Student: The target is a cysteine proteinase inhibitor from Mesangiospermae: MAEANGERPARKLGGVRDAPAGRENDLEAIELARFAIAEHNSKTNAMLEFERLVKVRQQVVAGTMHHFTVEVKEAGGAKKLYEAKVWEKVWENFKQLQSFEPVGDAAAA

The starting nanobody is: QVQLQESGGGLVQAGGSLRLSCVASGRGFSERRMVWFRQAPGKERKFVAAILGDQTNYAESVKGRFTISRDNAKNTVHLQMNSLKPEDTAVYYCHSYLPFRKPHYWGKGTQVTVSS

Tutor: All structures and changes in binding here come from computation, not measurement.

Student: Numbering sequentially along each chain, what does the binder swap N57→A do?

Tutor: N57, in CDR2, rests against target V60 and V61 and hydrogen-bonds to the V61 backbone. Computed binding stays about level, so the starting design remains the current lead. Alanine still touches both valines, and a new hydrogen bond from binder R33 to target T64 may offset the lost one.

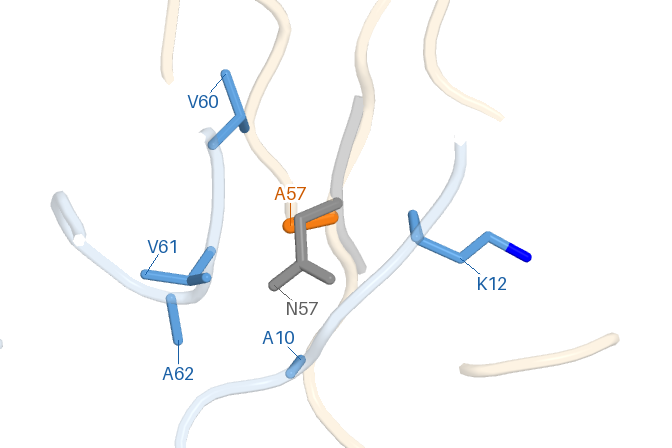
N57→A near target V60 and V61, with the old side chain gray, the new one orange and target residues blue. Each close-up shows one of several predicted models, with close polar atoms joined by dashes; some don't hold up in repeat predictions, and the text doesn't count them.

Student: What about F100→V in CDR3?

Tutor: F100 sits between the target's helical residues R23, A29 and L32 and its strand residues V56, Q58, H66 and F68. Predicted affinity decreases. No reliable pose emerges, but valine is probably too small to span this pocket.

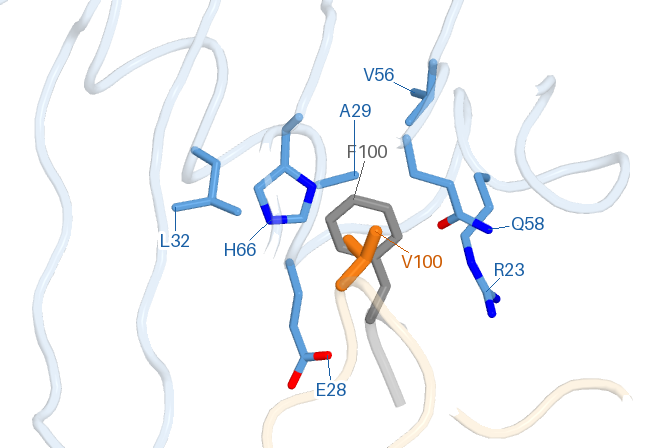
F100→V among target R23, L32, V56 and H66.

Student: And R33→M in CDR1?

Tutor: R33 touches target G63 and hydrogen-bonds to the backbones of V61 and G63. This variant is predicted to bind more tightly and becomes the current lead. Methionine gives up those bonds and lies against target V60. That nonpolar surface may suit it better than a charge, which is costly to bury.

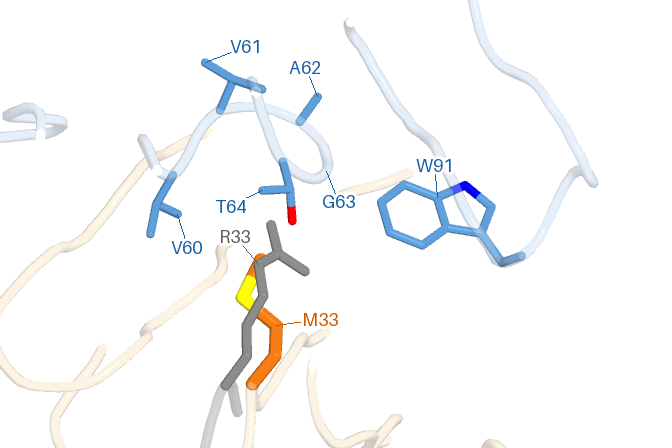
R33→M beside target V60, V61 and G63.

Student: How does F100→W fare?

Tutor: In the current lead, F100 contacts target R23, E28, A29, L32, V56, H66 and F68. Predicted affinity hardly changes, so phenylalanine stays. Tryptophan fills much the same pocket, which suggests that either large aromatic ring can serve.

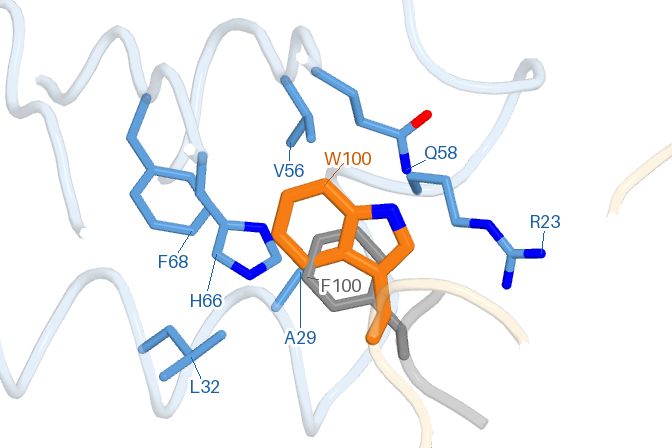
F100→W among target R23, L32, H66 and F68.

Student: What happens with H104→Q in CDR3?

Tutor: H104 leans on V90, in a target loop. Computed binding goes up sharply, and the swap joins M33 in the current lead. Glutamine keeps that contact and adds a hydrogen bond to the V90 backbone, while binder H95 comes against target W91. The flexible amide probably reaches a partner that the ring cannot.

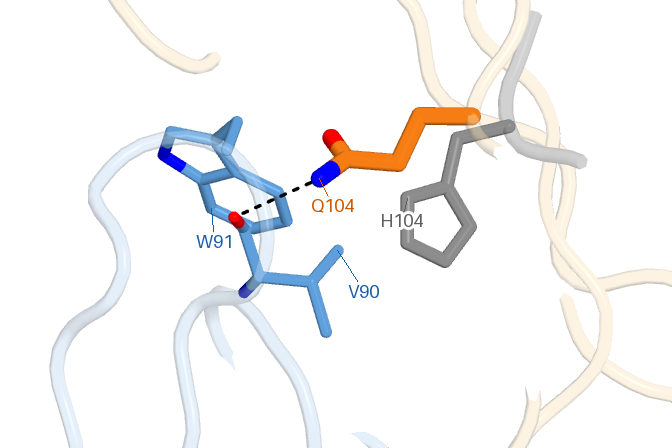
H104→Q beside target V90 and W91.

Student: And Y97→I, also in CDR3?

Tutor: Y97 lies against target V90 and W91. The variant is expected to be a much weaker binder. Its placement is too uncertain to describe, though isoleucine plausibly cannot replace the ring's broad face against this loop.

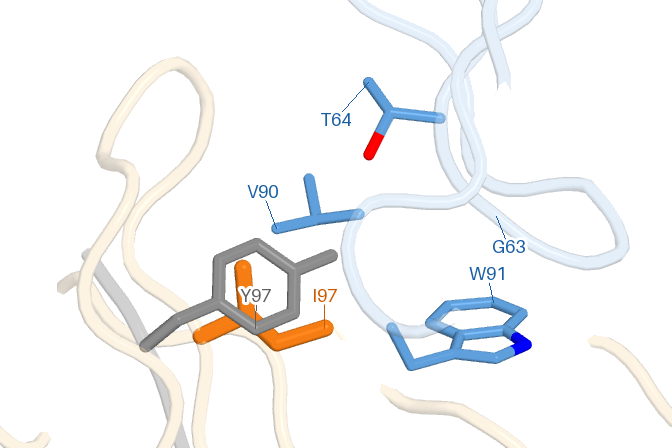
Y97→I near target T64, V90 and W91.

Student: What does T56→V do in CDR2?

Tutor: T56 only grazes target V60. The two designs are about equal by the score, so threonine stays. Valine picks up a contact with target L13, which apparently adds little.

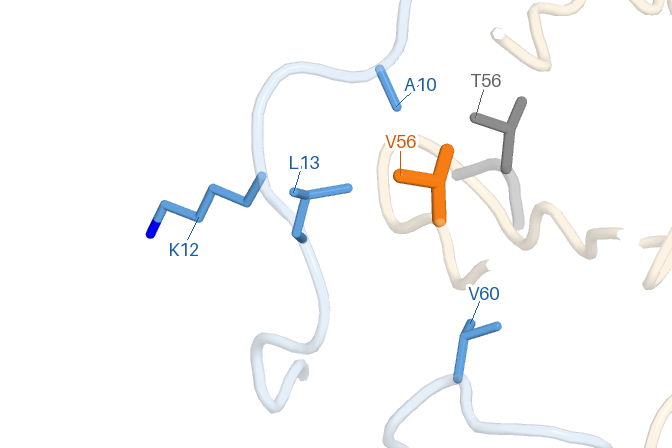
T56→V near target L13 and V60.

Student: How about A50→P in the same loop?

Tutor: A50 has only faint contact with target V60 and V61. Computed binding is essentially unchanged, and the swap is not kept. Proline meets V60 and the pose shifts: binder R19 forms a salt bridge with target E7, binder I51 touches target A10, and binder D54 makes a backbone hydrogen bond with target R11. Binder M33 and N57 lose V60, so gains and losses may cancel.

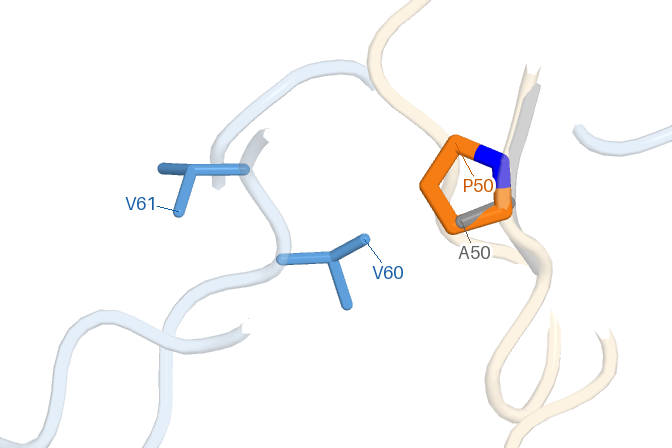
A50→P near target V60 and V61, with the old binder laid onto the new pose.

Student: What about P99→K in CDR3?

Tutor: P99 just brushes target Q58. Predicted affinity decreases steeply, and there is no dependable pose to inspect. A long, charged side chain may fit poorly here, or the loop may lose the shape that positions neighboring F100.

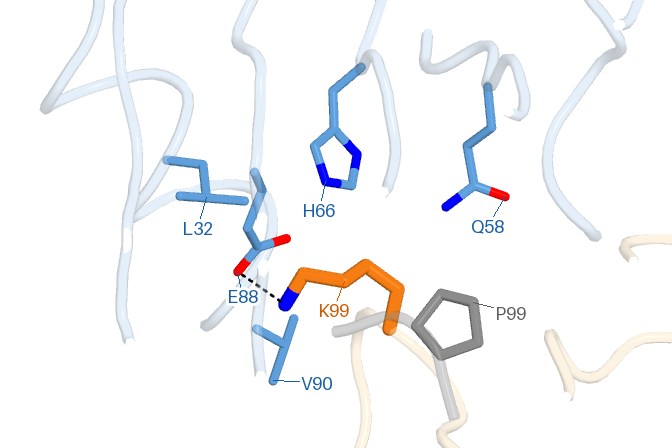
P99→K near target Q58, H66 and E88.

Student: And M33→W?

Tutor: M33 rests on target V60. The variant is inferior by the score, so methionine stays. Tryptophan reaches target Q58, Q59, V60 and T64, but this wider contact does not explain the result. Its rigid bulk may be awkward to accommodate.

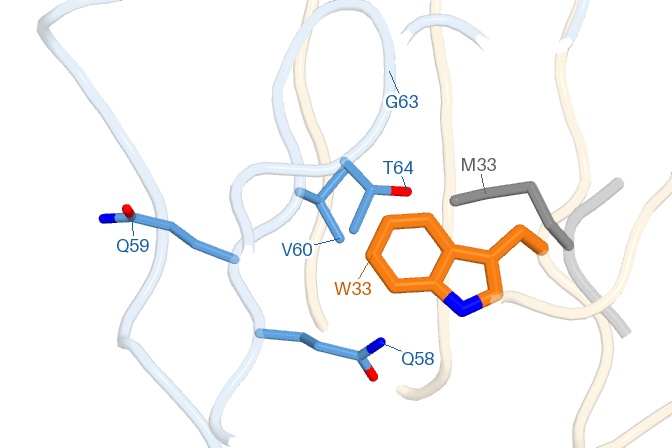
M33→W beside target Q58, Q59, V60 and T64.

Student: What does P99→A give?

Tutor: It replaces the same proline at the edge of target Q58. Computed binding goes down a long way. Yet alanine sits against Q58, and its backbone hydrogen-bonds to target H66. The cause may lie outside these contacts, perhaps in a loop that becomes too flexible.

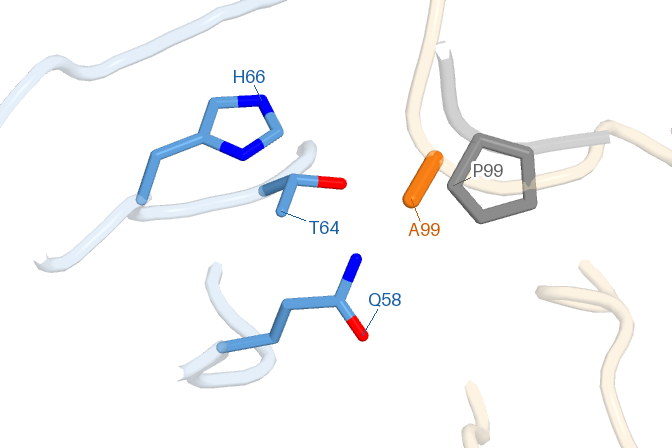
P99→A near target Q58, T64 and H66.

Student: How does L52→I in CDR2 compare?

Tutor: L52 presses against target V60. The variant is predicted to bind more weakly. Isoleucine touches the same residue, so the contacts offer no explanation, although branching nearer the backbone could fit less comfortably.

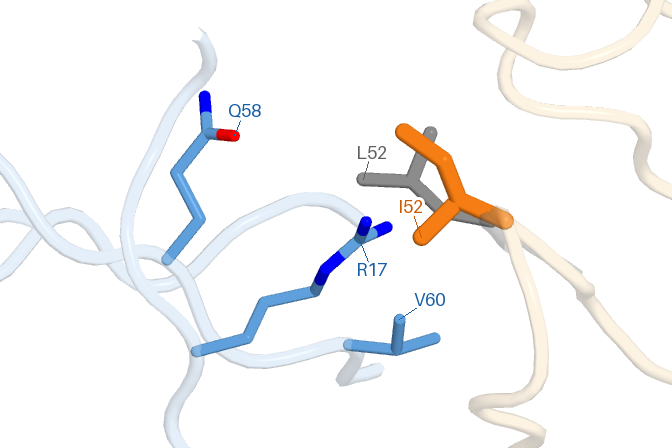
L52→I near target R17, Q58 and V60.

Student: What about Q104→M?

Tutor: Q104 touches target V90 and hydrogen-bonds to its backbone. Predicted affinity decreases. Methionine contacts both V90 and W91 but loses the bond, and binder M33 comes off target V60. Extra nonpolar contact seems a poor trade for the amide.

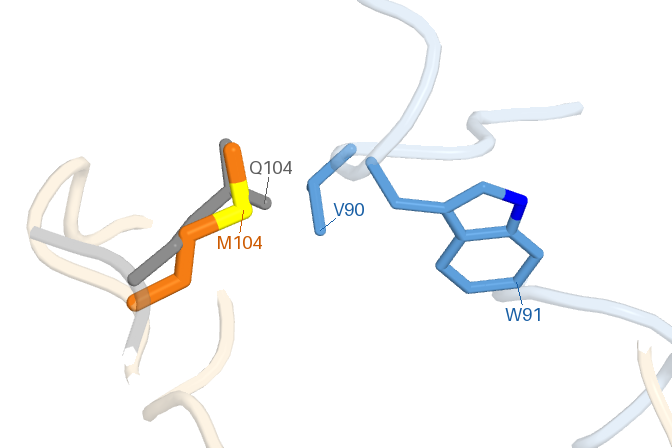
Q104→M beside target V90 and W91.

Student: And P99→V?

Tutor: The current lead still has proline skimming target Q58. This variant is expected to be a stronger binder and takes over as the current lead. Valine only grazes target Q58, T64 and H66, so contacts explain little. Being compact and branched, it may restrain the backbone somewhat as proline does, which alanine and lysine do less well, while fitting the space better.

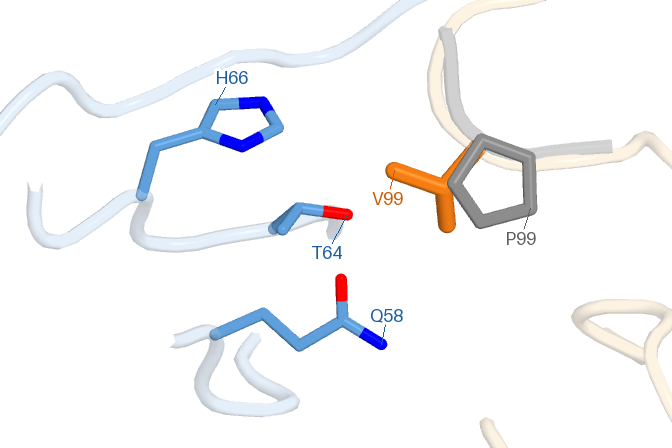
P99→V near target Q58, T64 and H66.

Student: With V99 in place, what does Q104→H do?

Tutor: Q104 still has its contact and backbone hydrogen bond with target V90. Restoring histidine makes computed binding go down, so glutamine stays. Histidine touches V90 without the bond, and binder H95 and Y97 lose target W91. Together with the methionine variant, this suggests that the bond matters and may help seat CDR3.

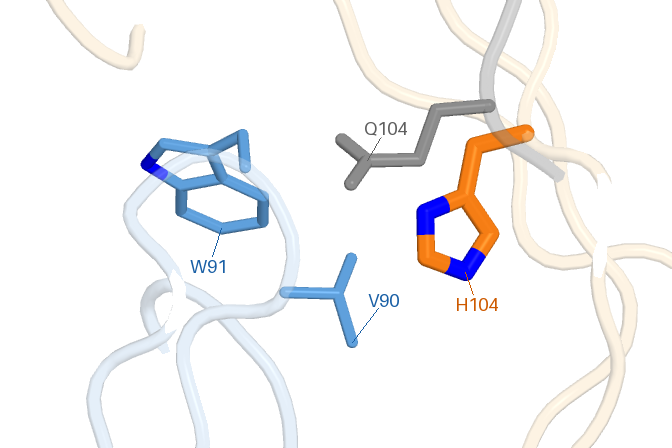
Q104→H beside target V90 and W91.

Student: What happens with H95→Y in CDR3?

Tutor: H95 lies against target W91. The variant is predicted to bind far more weakly. Tyrosine keeps that contact, but binder Y97 and W106 lose W91, and binder Q104 loses its bond to target V90. The larger ring probably crowds its neighbors, and a new hydrogen bond from Y97 to target T64 does not appear to compensate.

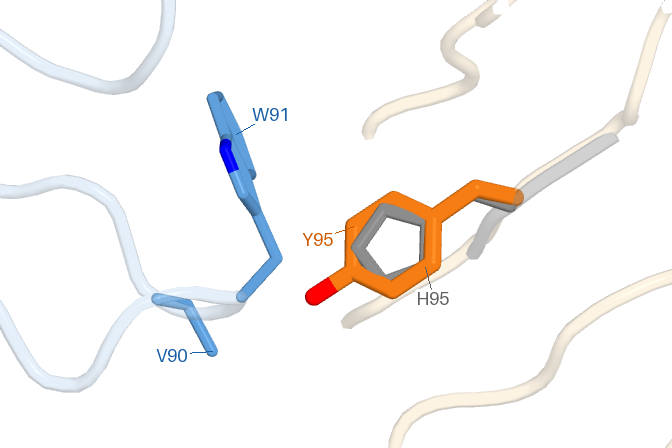
H95→Y beside target V90 and W91.

Student: Which design comes out best overall?

Tutor: The one carrying R33→M/P99→V/H104→Q. It is predicted to bind far more tightly than the start, and its interface is modelled with confidence. Its sequence is: QVQLQESGGGLVQAGGSLRLSCVASGRGFSERMMVWFRQAPGKERKFVAAILGDQTNYAESVKGRFTISRDNAKNTVHLQMNSLKPEDTAVYYCHSYLVFRKPQYWGKGTQVTVSS

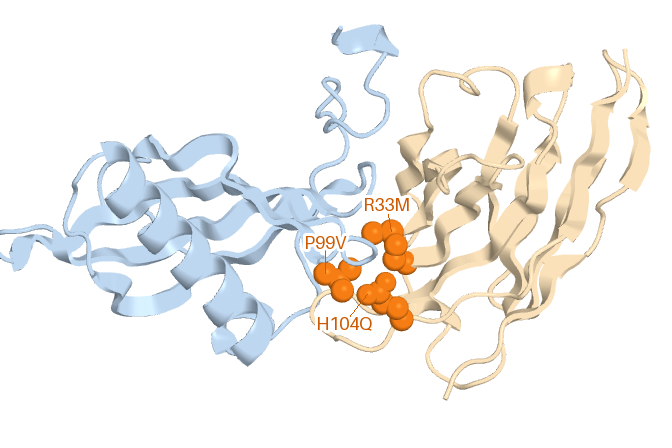
The final complex, with the target pale blue, the binder pale orange and the side chains of R33→M/P99→V/H104→Q as orange spheres.

Student: So what does this target want from a binder?

Tutor: The predictions favor covering three largely nonpolar patches. The pocket between the target's helical residues and its strands takes a large aromatic at binder position 100, with phenylalanine and tryptophan about equal. Next door, position 99 does best with valine, followed by proline.

At the target's V90 and W91, the predictions favor binder Y97, H95 and a glutamine at 104 that can hydrogen-bond to the backbone. Framework residues F37, F47 and W106 also surround W91. At target V60, they favor flexible, nonpolar methionine at binder position 33 and leucine at 52, while the swaps at 50, 56 and 57 make little difference. Binder D54, R101 and K102 form modelled salt bridges with target R17, D26 and E28, respectively, though no variant tests their worth.

The predictions argue against smaller aliphatic side chains at 97 or 100, alanine or lysine at 99, isoleucine at 52, bulkier rings at 33 or 95, and losing the amide at 104. Touching more of the target does not by itself raise predicted affinity.